A phenylalanine near the N-terminus of the target, a DinB superfamily protein from Planctomycetaceae, sits in the middle of this mostly helical site, with aliphatic side chains and glutamates around it and histidines farther along. The binder is a 63-residue miniprotein. The structures are models, and every call on whether a swap helps, hurts or leaves binding alone is computed rather than measured.

Target sequence: MAPSADEITHEFIQELVHLLEQSRHKIKHCLNQLDLDQIWWRPETGLNSVGNLMLHLCGNLNQWAVCGINGLEDKRQREQEFSSERRLTRDELEIMLNHTIEQACQVMQSLSASTLLEKREIQGFSVSVLGALSHTVPHFVGHTHQIIYLTRLQTGDQYQFDWSPDSEKRRVPI

Starting binder: SPPVFDTEEQADRWFINLLFRRLLRKFFGERGARAIEQVYNDNPDVTSAELGEKSFFRLAELA

Predicted complex (target, then binder):
Amino acid sequence: MAPSADEITHEFIQELVHLLEQSRHKIKHCLNQLDLDQIWWRPETGLNSVGNLMLHLCGNLNQWAVCGINGLEDKRQREQEFSSERRLTRDELEIMLNHTIEQACQVMQSLSASTLLEKREIQGFSVSVLGALSHTVPHFVGHTHQIIYLTRLQTGDQYQFDWSPDSEKRRVPI
Amino acid sequence: SPPVFDTEEQADRWFINLLFRRLLRKFFGERGARAIEQVYNDNPDVTSAELGEKSFFRLAELA
């Protein structure tokens, strides 16, 4: 039988949820290897720390996937994501990450094929729900890899790889 | 390996296209994957959000 629009939508959403959950796991794995100074360390002026990237990721995902898809007003303070003087602790960052991803996944899992093409106004852009997800999820995945790079830059040969037979058998697109 | 990209947007475009190619290959075989590859090739200047929209419209046409 030919697949229905709802079956394809479900599969698309499940893949996006999987990518966010995988990113959450990778970020937590990085955090477990860094002290607070390392979390907020910047390699150079104008580059981001792991902590600043986490603020940025959660701000973007909240704006695009949590608030924007539901038509809710977002009060994101994007500038503070990159220049904030307040250094969240590891626990505070993890709570923020878990909450933001859980909220985004709940919104995404409530979606149907008919709602994906509805338009929203997000960050000054008119985009469909589908377009919003096609921006924010790849954005999240990409910055997760930057967080991994920053973690490896600081840990060097001591970096603990997060590898398992199950993750190897479940190949994901790079 | 993925191509080297000069901008975050270029990387995001490539990633979303790869995701849709995989999705449509699952449901429509290589016909689906080629259709999505064509969407990427035909739209070099759109954002990742726009590319996702175009890919989903192509998917809906195949369904």
């Amino acid at each position: 039988m030919a697949p229905s629009a709802d079956e394809i939508t479900h599969e698309f959403i499940q893949e996006l949820v999987h990518l966010l959950e995988q990113s959450r796991h990778k970020i937590k794995h990085c955090l477990n290897q860094l002290d607070l100074d390392q979390i907020w360390w910047r390699p150079e002026t104008g580059l981001n720390s792991v902590g600043n990237l986490m603020l940025h990721l959660c701000g973007n995902l909240n704006q695009w996937a949590v608030c924007g898809i539901n038509g809710l007003e977002d009060k994101r303070q994007r500038e503070q994501e990159f220049s904030s003087e307040r250094r969240l602790t590891r626990d505070e960052l993890e709570i923020m990450l878990n909450h933001t991803i859980e909220q985004a996944c709940q919104v995404m899992q409530s979606l149907s094929a008919s709602t994906l093409l509805e338009k929203r106004e997000i960050q000054g852009f008119s985009v469909s729900v589908l377009g919003a997800l096609s921006h924010t999820v790849p954005h999240f995945v990409g910055h997760t890899h930057q967080i991994i790079y920053l973690t490896r830059l600081q840990t060097g040969d001591q970096y603990q790889f997060d590898w398992s037979p199950d993750s190897e058998k479940r190949r994901v697109p790079i | 390996s993925p191509p080297v990209f000069d901008t975050e947007e270029q990387a995001d475009r490539w990633f979303i296209n790869l995701l849709f190619r995989r999705l449509l290959r699952k449901f429509f075989g290589e016909r689906g994957a080629r259709a999505i590859e064509q969407v990427y090739n035909d739209n070099p200047d759109v954002t990742s959000a726009e590319l996702g929209e175009k890919s989903f419209f192509r998917l809906a046409e195949l369904a």

The binder lays its helices 1 and 3 against the site. Every swap is in the binder, and each mutant is built on and compared with the reference, meaning the best design so far.

The first mutant has I to L at position 16 and F to A at position 27, both in helix 1. I16 rests against target S134 and P138, while F27 covers target P3, I8 and E11. The predicted effect on affinity is detrimental, so the starting design remains the reference. L16 keeps the same partners, but A27 reaches only target P3, and binder S48 loses its hydrogen bond to the backbone of target S134. Removing the ring's nonpolar surface is the likelier cause, though this pair alone cannot show that.

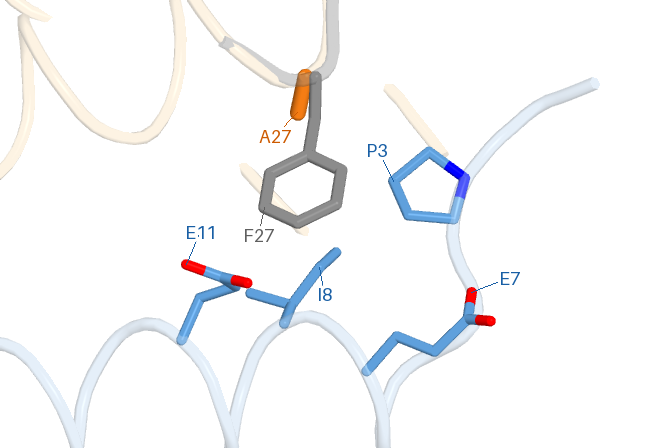
F to A at position 27 near target P3, E7, I8 and E11, with the old side chain gray, the new one orange and target residues blue. Dashes in these pictures mark polar contacts in a single prediction; the text counts only contacts that most of the models share.

Next is D to R at position 12, where the helix 1 aspartate touches target P138. This is likely beneficial for binding relative to the reference, and R12 is carried forward. The arginine keeps target P138 and adds target H139, although binder L18 loses touch with target P173. Its longer side chain probably covers more of this surface, and the change of charge may also contribute.

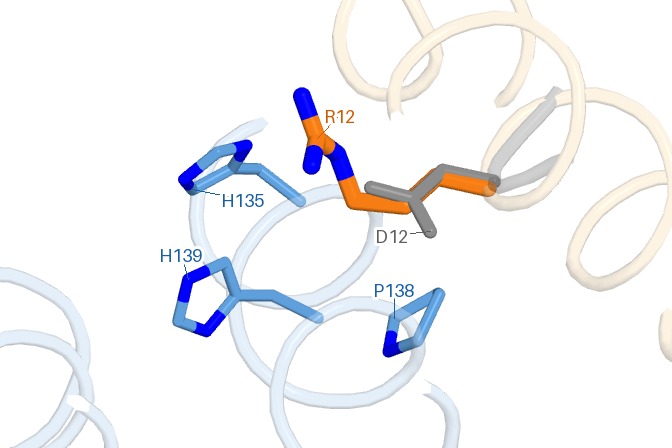
D to R at position 12, beside target H135, P138 and H139.

Now take F to W at position 56 with A to R at position 63. F56, in helix 3, lies against target L116, L117 and L130, while the terminal A63 has no consistent partner. The pair is expected to raise affinity, and both swaps join the reference. W56 gives up target L117, keeps the other two leucines and extends to target I8, T9 and F12. R63 hydrogen bonds to the backbone of target P3 and lies along target S4, A5 and I8. The larger indole seems to bridge neighbouring target helices, but either swap could be responsible.

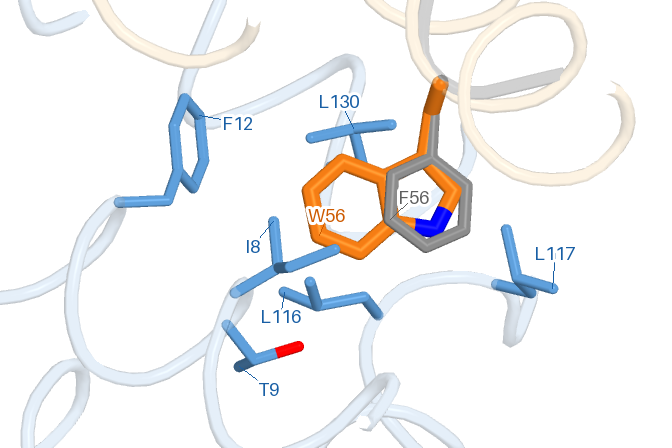
F to W at position 56, among target I8, T9, F12, L116, L117 and L130.

Another mutant combines L to V at position 19 with A to L at position 60. In the reference, L19 touches target E15 from helix 1, and A60 in helix 3 makes no lasting contact. The prediction flags this one as probably tighter, so both are kept. V19 now meets target F12 and L16, binder R12 picks up target H135, and L60 still lacks a steady partner. Valine may be better matched to these nonpolar neighbours, while leucine could be acting indirectly.

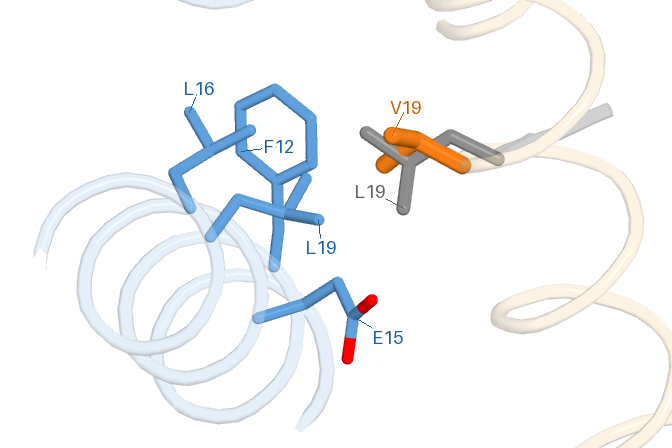
L to V at position 19, with target F12, E15, L16 and L19.

Consider K to Y at position 26 plus E to S at position 53. K26 in helix 1 forms a salt bridge with target E11. E53 in helix 3 hydrogen bonds to the side chain and backbone of target S128 and touches target G131. The computed effect on affinity is strongly detrimental, and the reference stands. The mutant cannot be placed reliably on the target, so its contacts are unknown. Presumably neutral tyrosine forfeits the charge pair, serine is too short to replace the glutamate, or both.

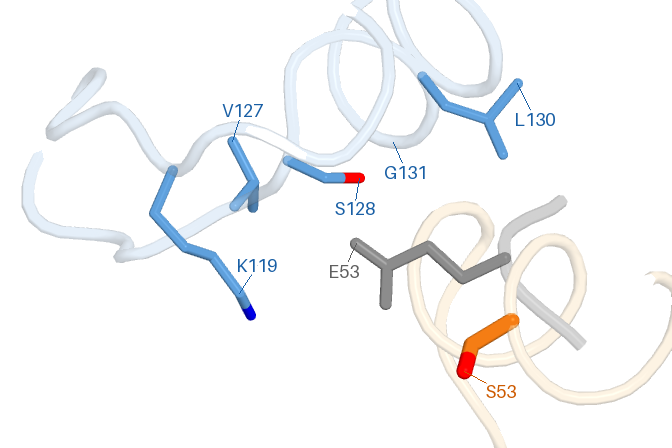
E to S at position 53, overlaid on the reference pose near target S128, L130 and G131.

W to F at position 56, on its own, puts the original ring back where tryptophan contacts target I8, T9, F12, L116 and L130. Relative to the reference, this is predicted to be detrimental to binding, so W56 stays. Phenylalanine holds target I8, L116 and L130 but misses target T9 and F12, and some neighbouring contacts shuffle. This isolates a contribution from the tryptophan, plausibly through its greater reach across the hydrophobic pocket.

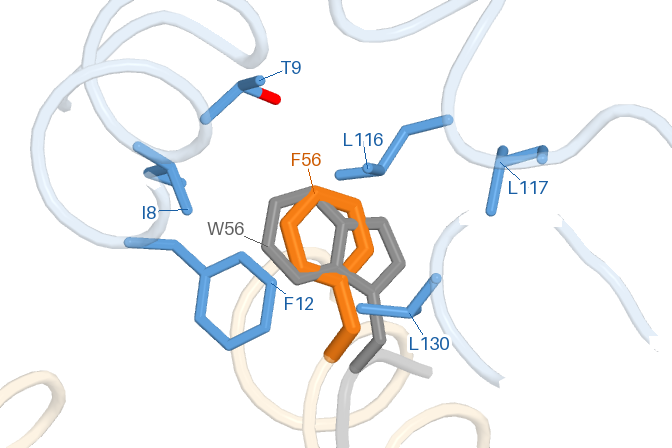
W to F at position 56, surrounded by target I8, T9, F12, L116 and L130.

The following mutant carries I to N at position 16 and G to F at position 52. I16 sits on target S134 and P138, and G52 in helix 3 only grazes target L130 and S134. These swaps are expected to lower affinity sharply and are dropped. No dependable bound arrangement emerges. Asparagine may be costly to bury in place of isoleucine, and a phenyl ring may not fit where glycine lies so near the target.

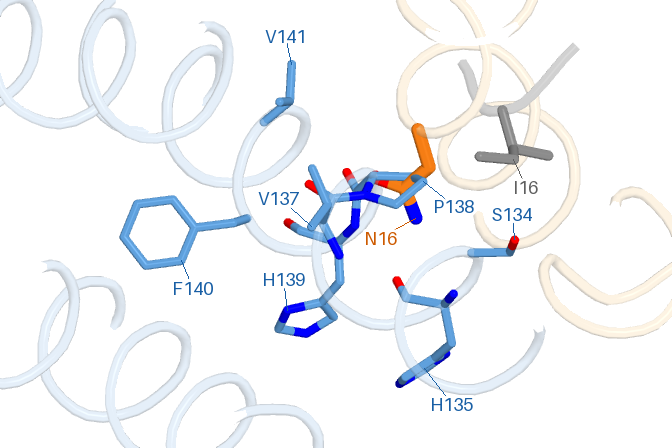
I to N at position 16, superimposed on the reference pose by target S134, H135, V137 and P138.

Then comes F to H at position 15 with A to D at position 49. F15 in helix 1 contacts target P138, V141 and H145, while A49 in helix 3 lies against target G131. This is flagged as probably far looser in the model, and neither swap is kept. The placement is too uncertain to read contacts from. Alanine against glycine suggests a close approach with little room for a carboxylate, though the more polar histidine could share the blame.

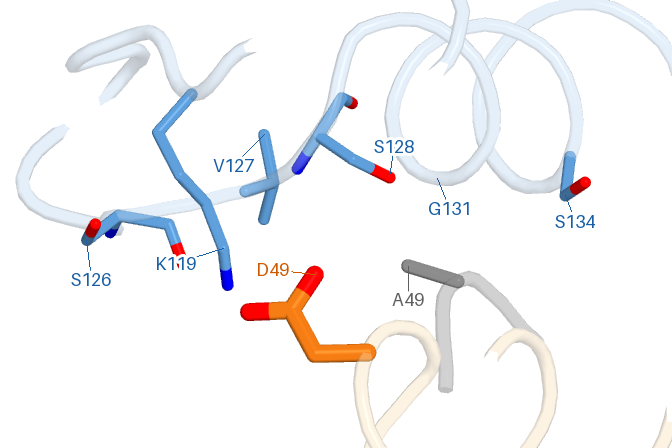
A to D at position 49, laid onto the reference pose near target S128, G131 and S134.

F to L at position 20 is paired with R to L at position 63. F20 in helix 1 touches target F12, and R63 has its hydrogen bond to the target P3 backbone along with contacts to target S4, A5 and I8. No real effect on affinity is expected, and the reference is unchanged. L20 still meets target F12, while L63 touches target P3 and A5 without the hydrogen bond. Binder I16 gains target F12 and binder R12 loses target H135. Unless the effects cancel, neither the ring nor the arginine appears essential.

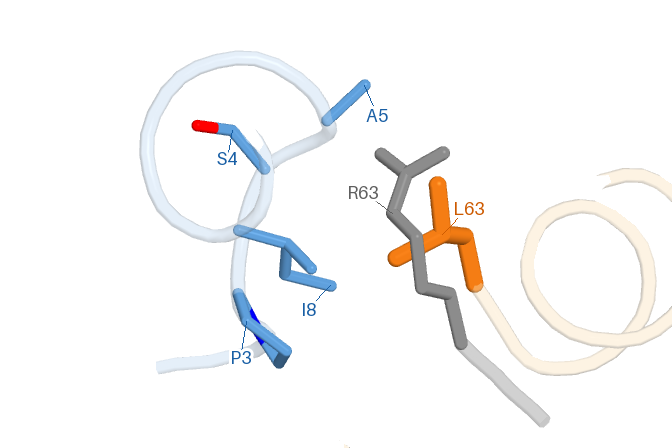
R to L at position 63, alongside target P3, S4, A5 and I8.

Within helix 1, a triple mutant has E to L at position 8, R to L at position 12 and F to Y at position 20. E8 just brushes target H139 and H143, R12 covers target H135, P138 and H139, and F20 meets target F12. The set is predicted to be very detrimental to binding and is discarded. L12 loses target H135, but L8 and Y20 keep the old partners, so the contacts hardly explain so large a drop. Leucines may suit this polar edge poorly, or the tyrosine hydroxyl may be awkward to bury.

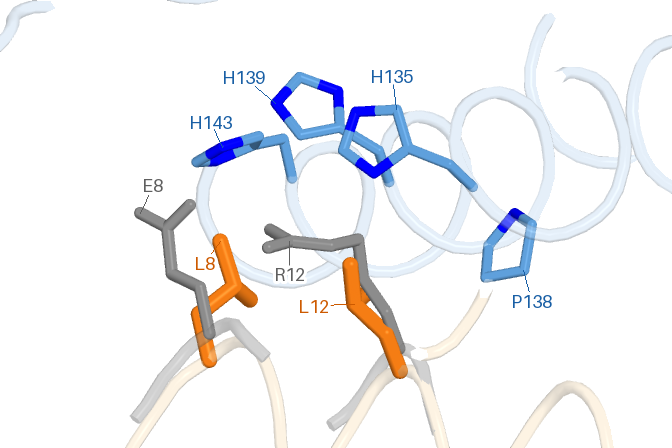
R to L at position 12 and E to L at position 8, facing target H135, P138, H139 and H143.

Next, F to E at position 20 accompanies W to V at position 56. Both old rings touch target F12, and W56 also spans target I8, T9, L116 and L130. Affinity is expected to fall a long way, so the reference holds. Without a trustworthy model of the complex, the inference is that a charge beside target F12 and a much smaller side chain in the pocket undermine the nonpolar centre.

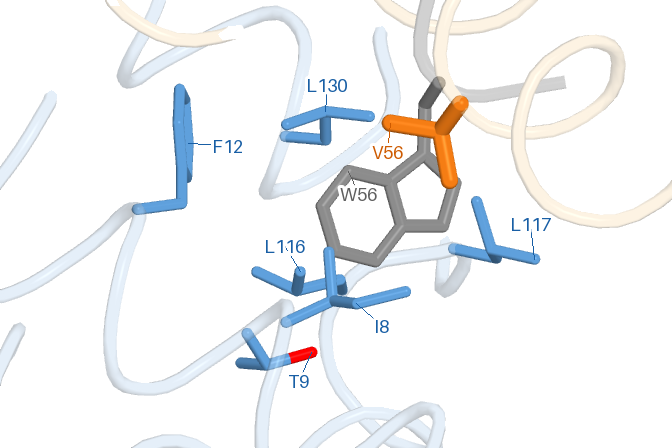
W to V at position 56, overlaid on the reference pose among target I8, T9, F12, L116 and L130.

Another set is F to Y at position 27, S to L at position 48 and W to S at position 56. F27 covers target P3, I8 and E11, S48 in helix 3 hydrogen bonds to the target S134 backbone, and W56 fills the pocket between target I8 and L130. The computed call is probably much looser, and none is retained. No convincing pose is found. Leucine cannot make serine's side-chain hydrogen bond, and serine would leave the tryptophan pocket largely empty. The tyrosine's part cannot be separated out.

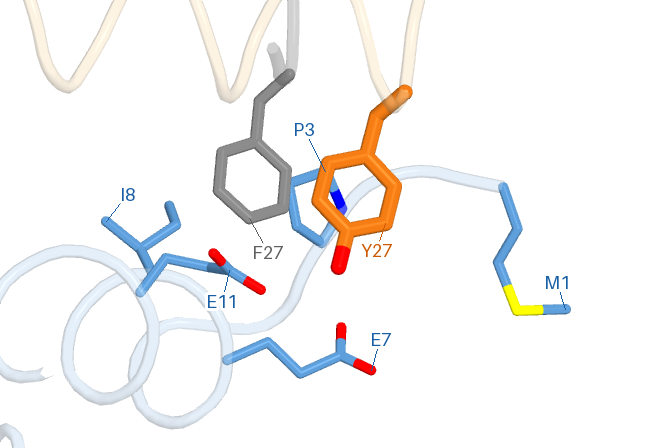
F to Y at position 27, superimposed on the reference pose beside target P3, E7, I8 and E11.

I to L at position 16 now appears alone, with the isoleucine again on target S134 and P138. The expected effect on affinity is essentially none, and I16 stays. Leucine keeps both partners, and binder F15 adds target G142. Either aliphatic shape seems to fit, which points to F to A at position 27 as the trouble in the first mutant, although the background has changed since.

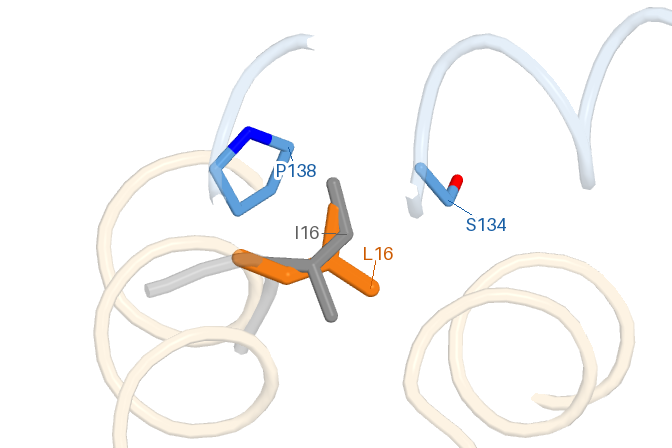
I to L at position 16, against target S134 and P138.

Now combine F to T at position 15, L to V at position 23 and L to G at position 24, all in helix 1. F15 touches target P138, V141 and H145, L23 touches target I8, E11 and F12, and L24 has no regular target partner. The model rates this as likely beneficial for binding, and all three enter the reference. T15 keeps target P138 and V141, V23 keeps target E11 and F12, and G24 makes no steady contact.

Elsewhere, binder I16 gains target F12, binder E53 gains target L130 and binder W56 gains target A5. Binder E53 and R63 both lose their hydrogen bonds to the target backbone. Smaller side chains might let the helices settle differently, but these mixed changes give no clear explanation.

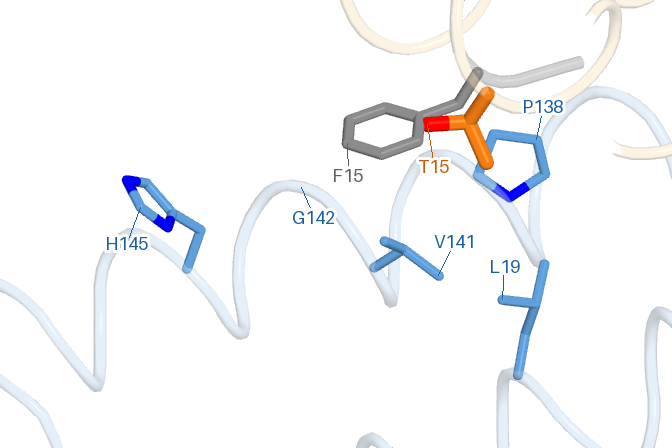
F to T at position 15, near target L19, P138, V141, G142 and H145.

V to Q at position 19 comes with W to D at position 56. V19 contacts target F12 and L16, and W56 now lies among target A5, I8, T9, A113, L116 and L130. The pair is expected to lower affinity severely and is left behind. The binder has no reliable docked position. Both swaps put polar groups against largely nonpolar surfaces, where shedding water would probably cost more than it returns.

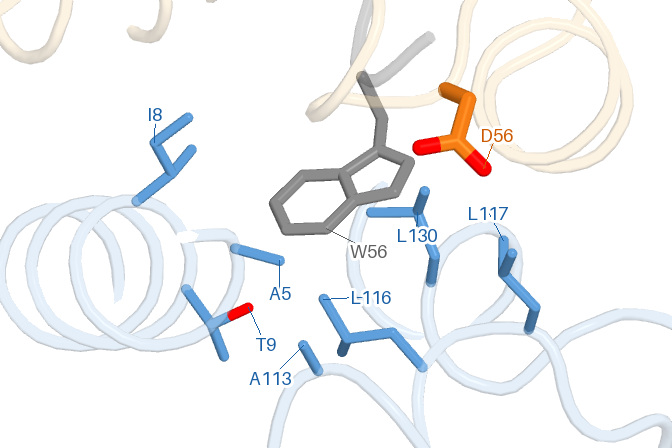
W to D at position 56, laid onto the reference pose among target A5, I8, T9, A113, L116 and L130.

Take T to W at position 15 with F to M at position 20. T15 rests on target P138 and V141, and F20 on target F12. Predicted binding is about indistinguishable from the reference, which stays. W15 adds target L19 and H145, and M20 keeps target F12. Meanwhile binder I16 loses target P138, and binder W56 loses target A5 and A113, so the local gain may be offset elsewhere.

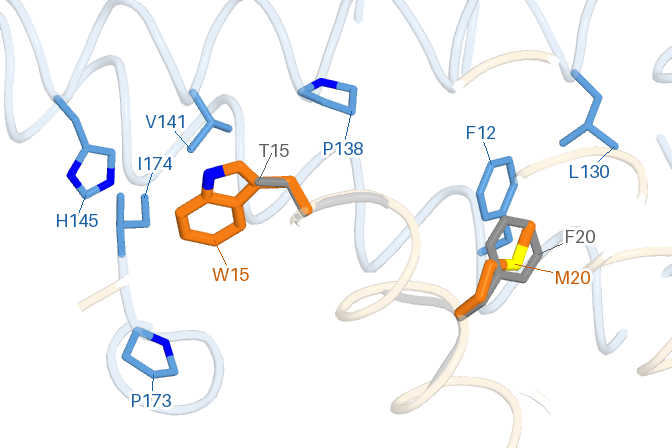
T to W at position 15 and F to M at position 20, with target F12, P138, V141 and H145.

The best design overall is therefore the reference carrying R12, T15, V19, V23, G24, W56, L60 and R63. It is predicted to bind far better than the start, with a confidently modelled interface.

Final binder: SPPVFDTEEQARRWTINLVFRRVGRKFFGERGARAIEQVYNDNPDVTSAELGEKSWFRLLELR

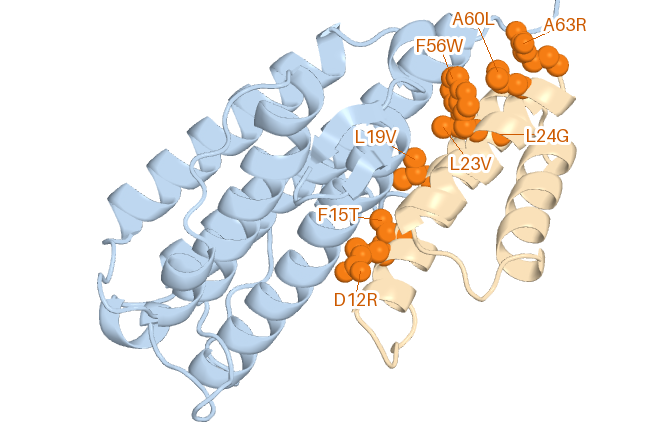
The final complex, with the target pale blue, the binder pale orange and side chains that differ from the start as orange spheres.

For this target, the predictions favor a nonpolar centre with polar edges. The clearest preferences, each isolated by a single swap, are tryptophan over phenylalanine at binder position 56, in the pocket by target I8, L116 and L130, and arginine over aspartate at position 12, by target P138 and H139. Around target F12 they favor hydrophobic side chains: isoleucine or leucine at 16, valine at 19 and 23, and phenylalanine at 20, where leucine and methionine also seem tolerated. Binder F27 appears worth keeping over target P3 and I8, whereas position 15 needs no large ring and position 63 looks permissive.

At the edges, the favored designs keep binder R22 by target E15, K26 by target E11, S48 at the target S134 backbone and E53 at target S128, with small residues at 49 and 52. The predictions argue against small or charged residues at 56, polar ones at 16, 19 and 20, and bulk or charge where helix 3 runs close to target G131 and S134. Those warnings come from combined swaps, so each is less certain for any one position.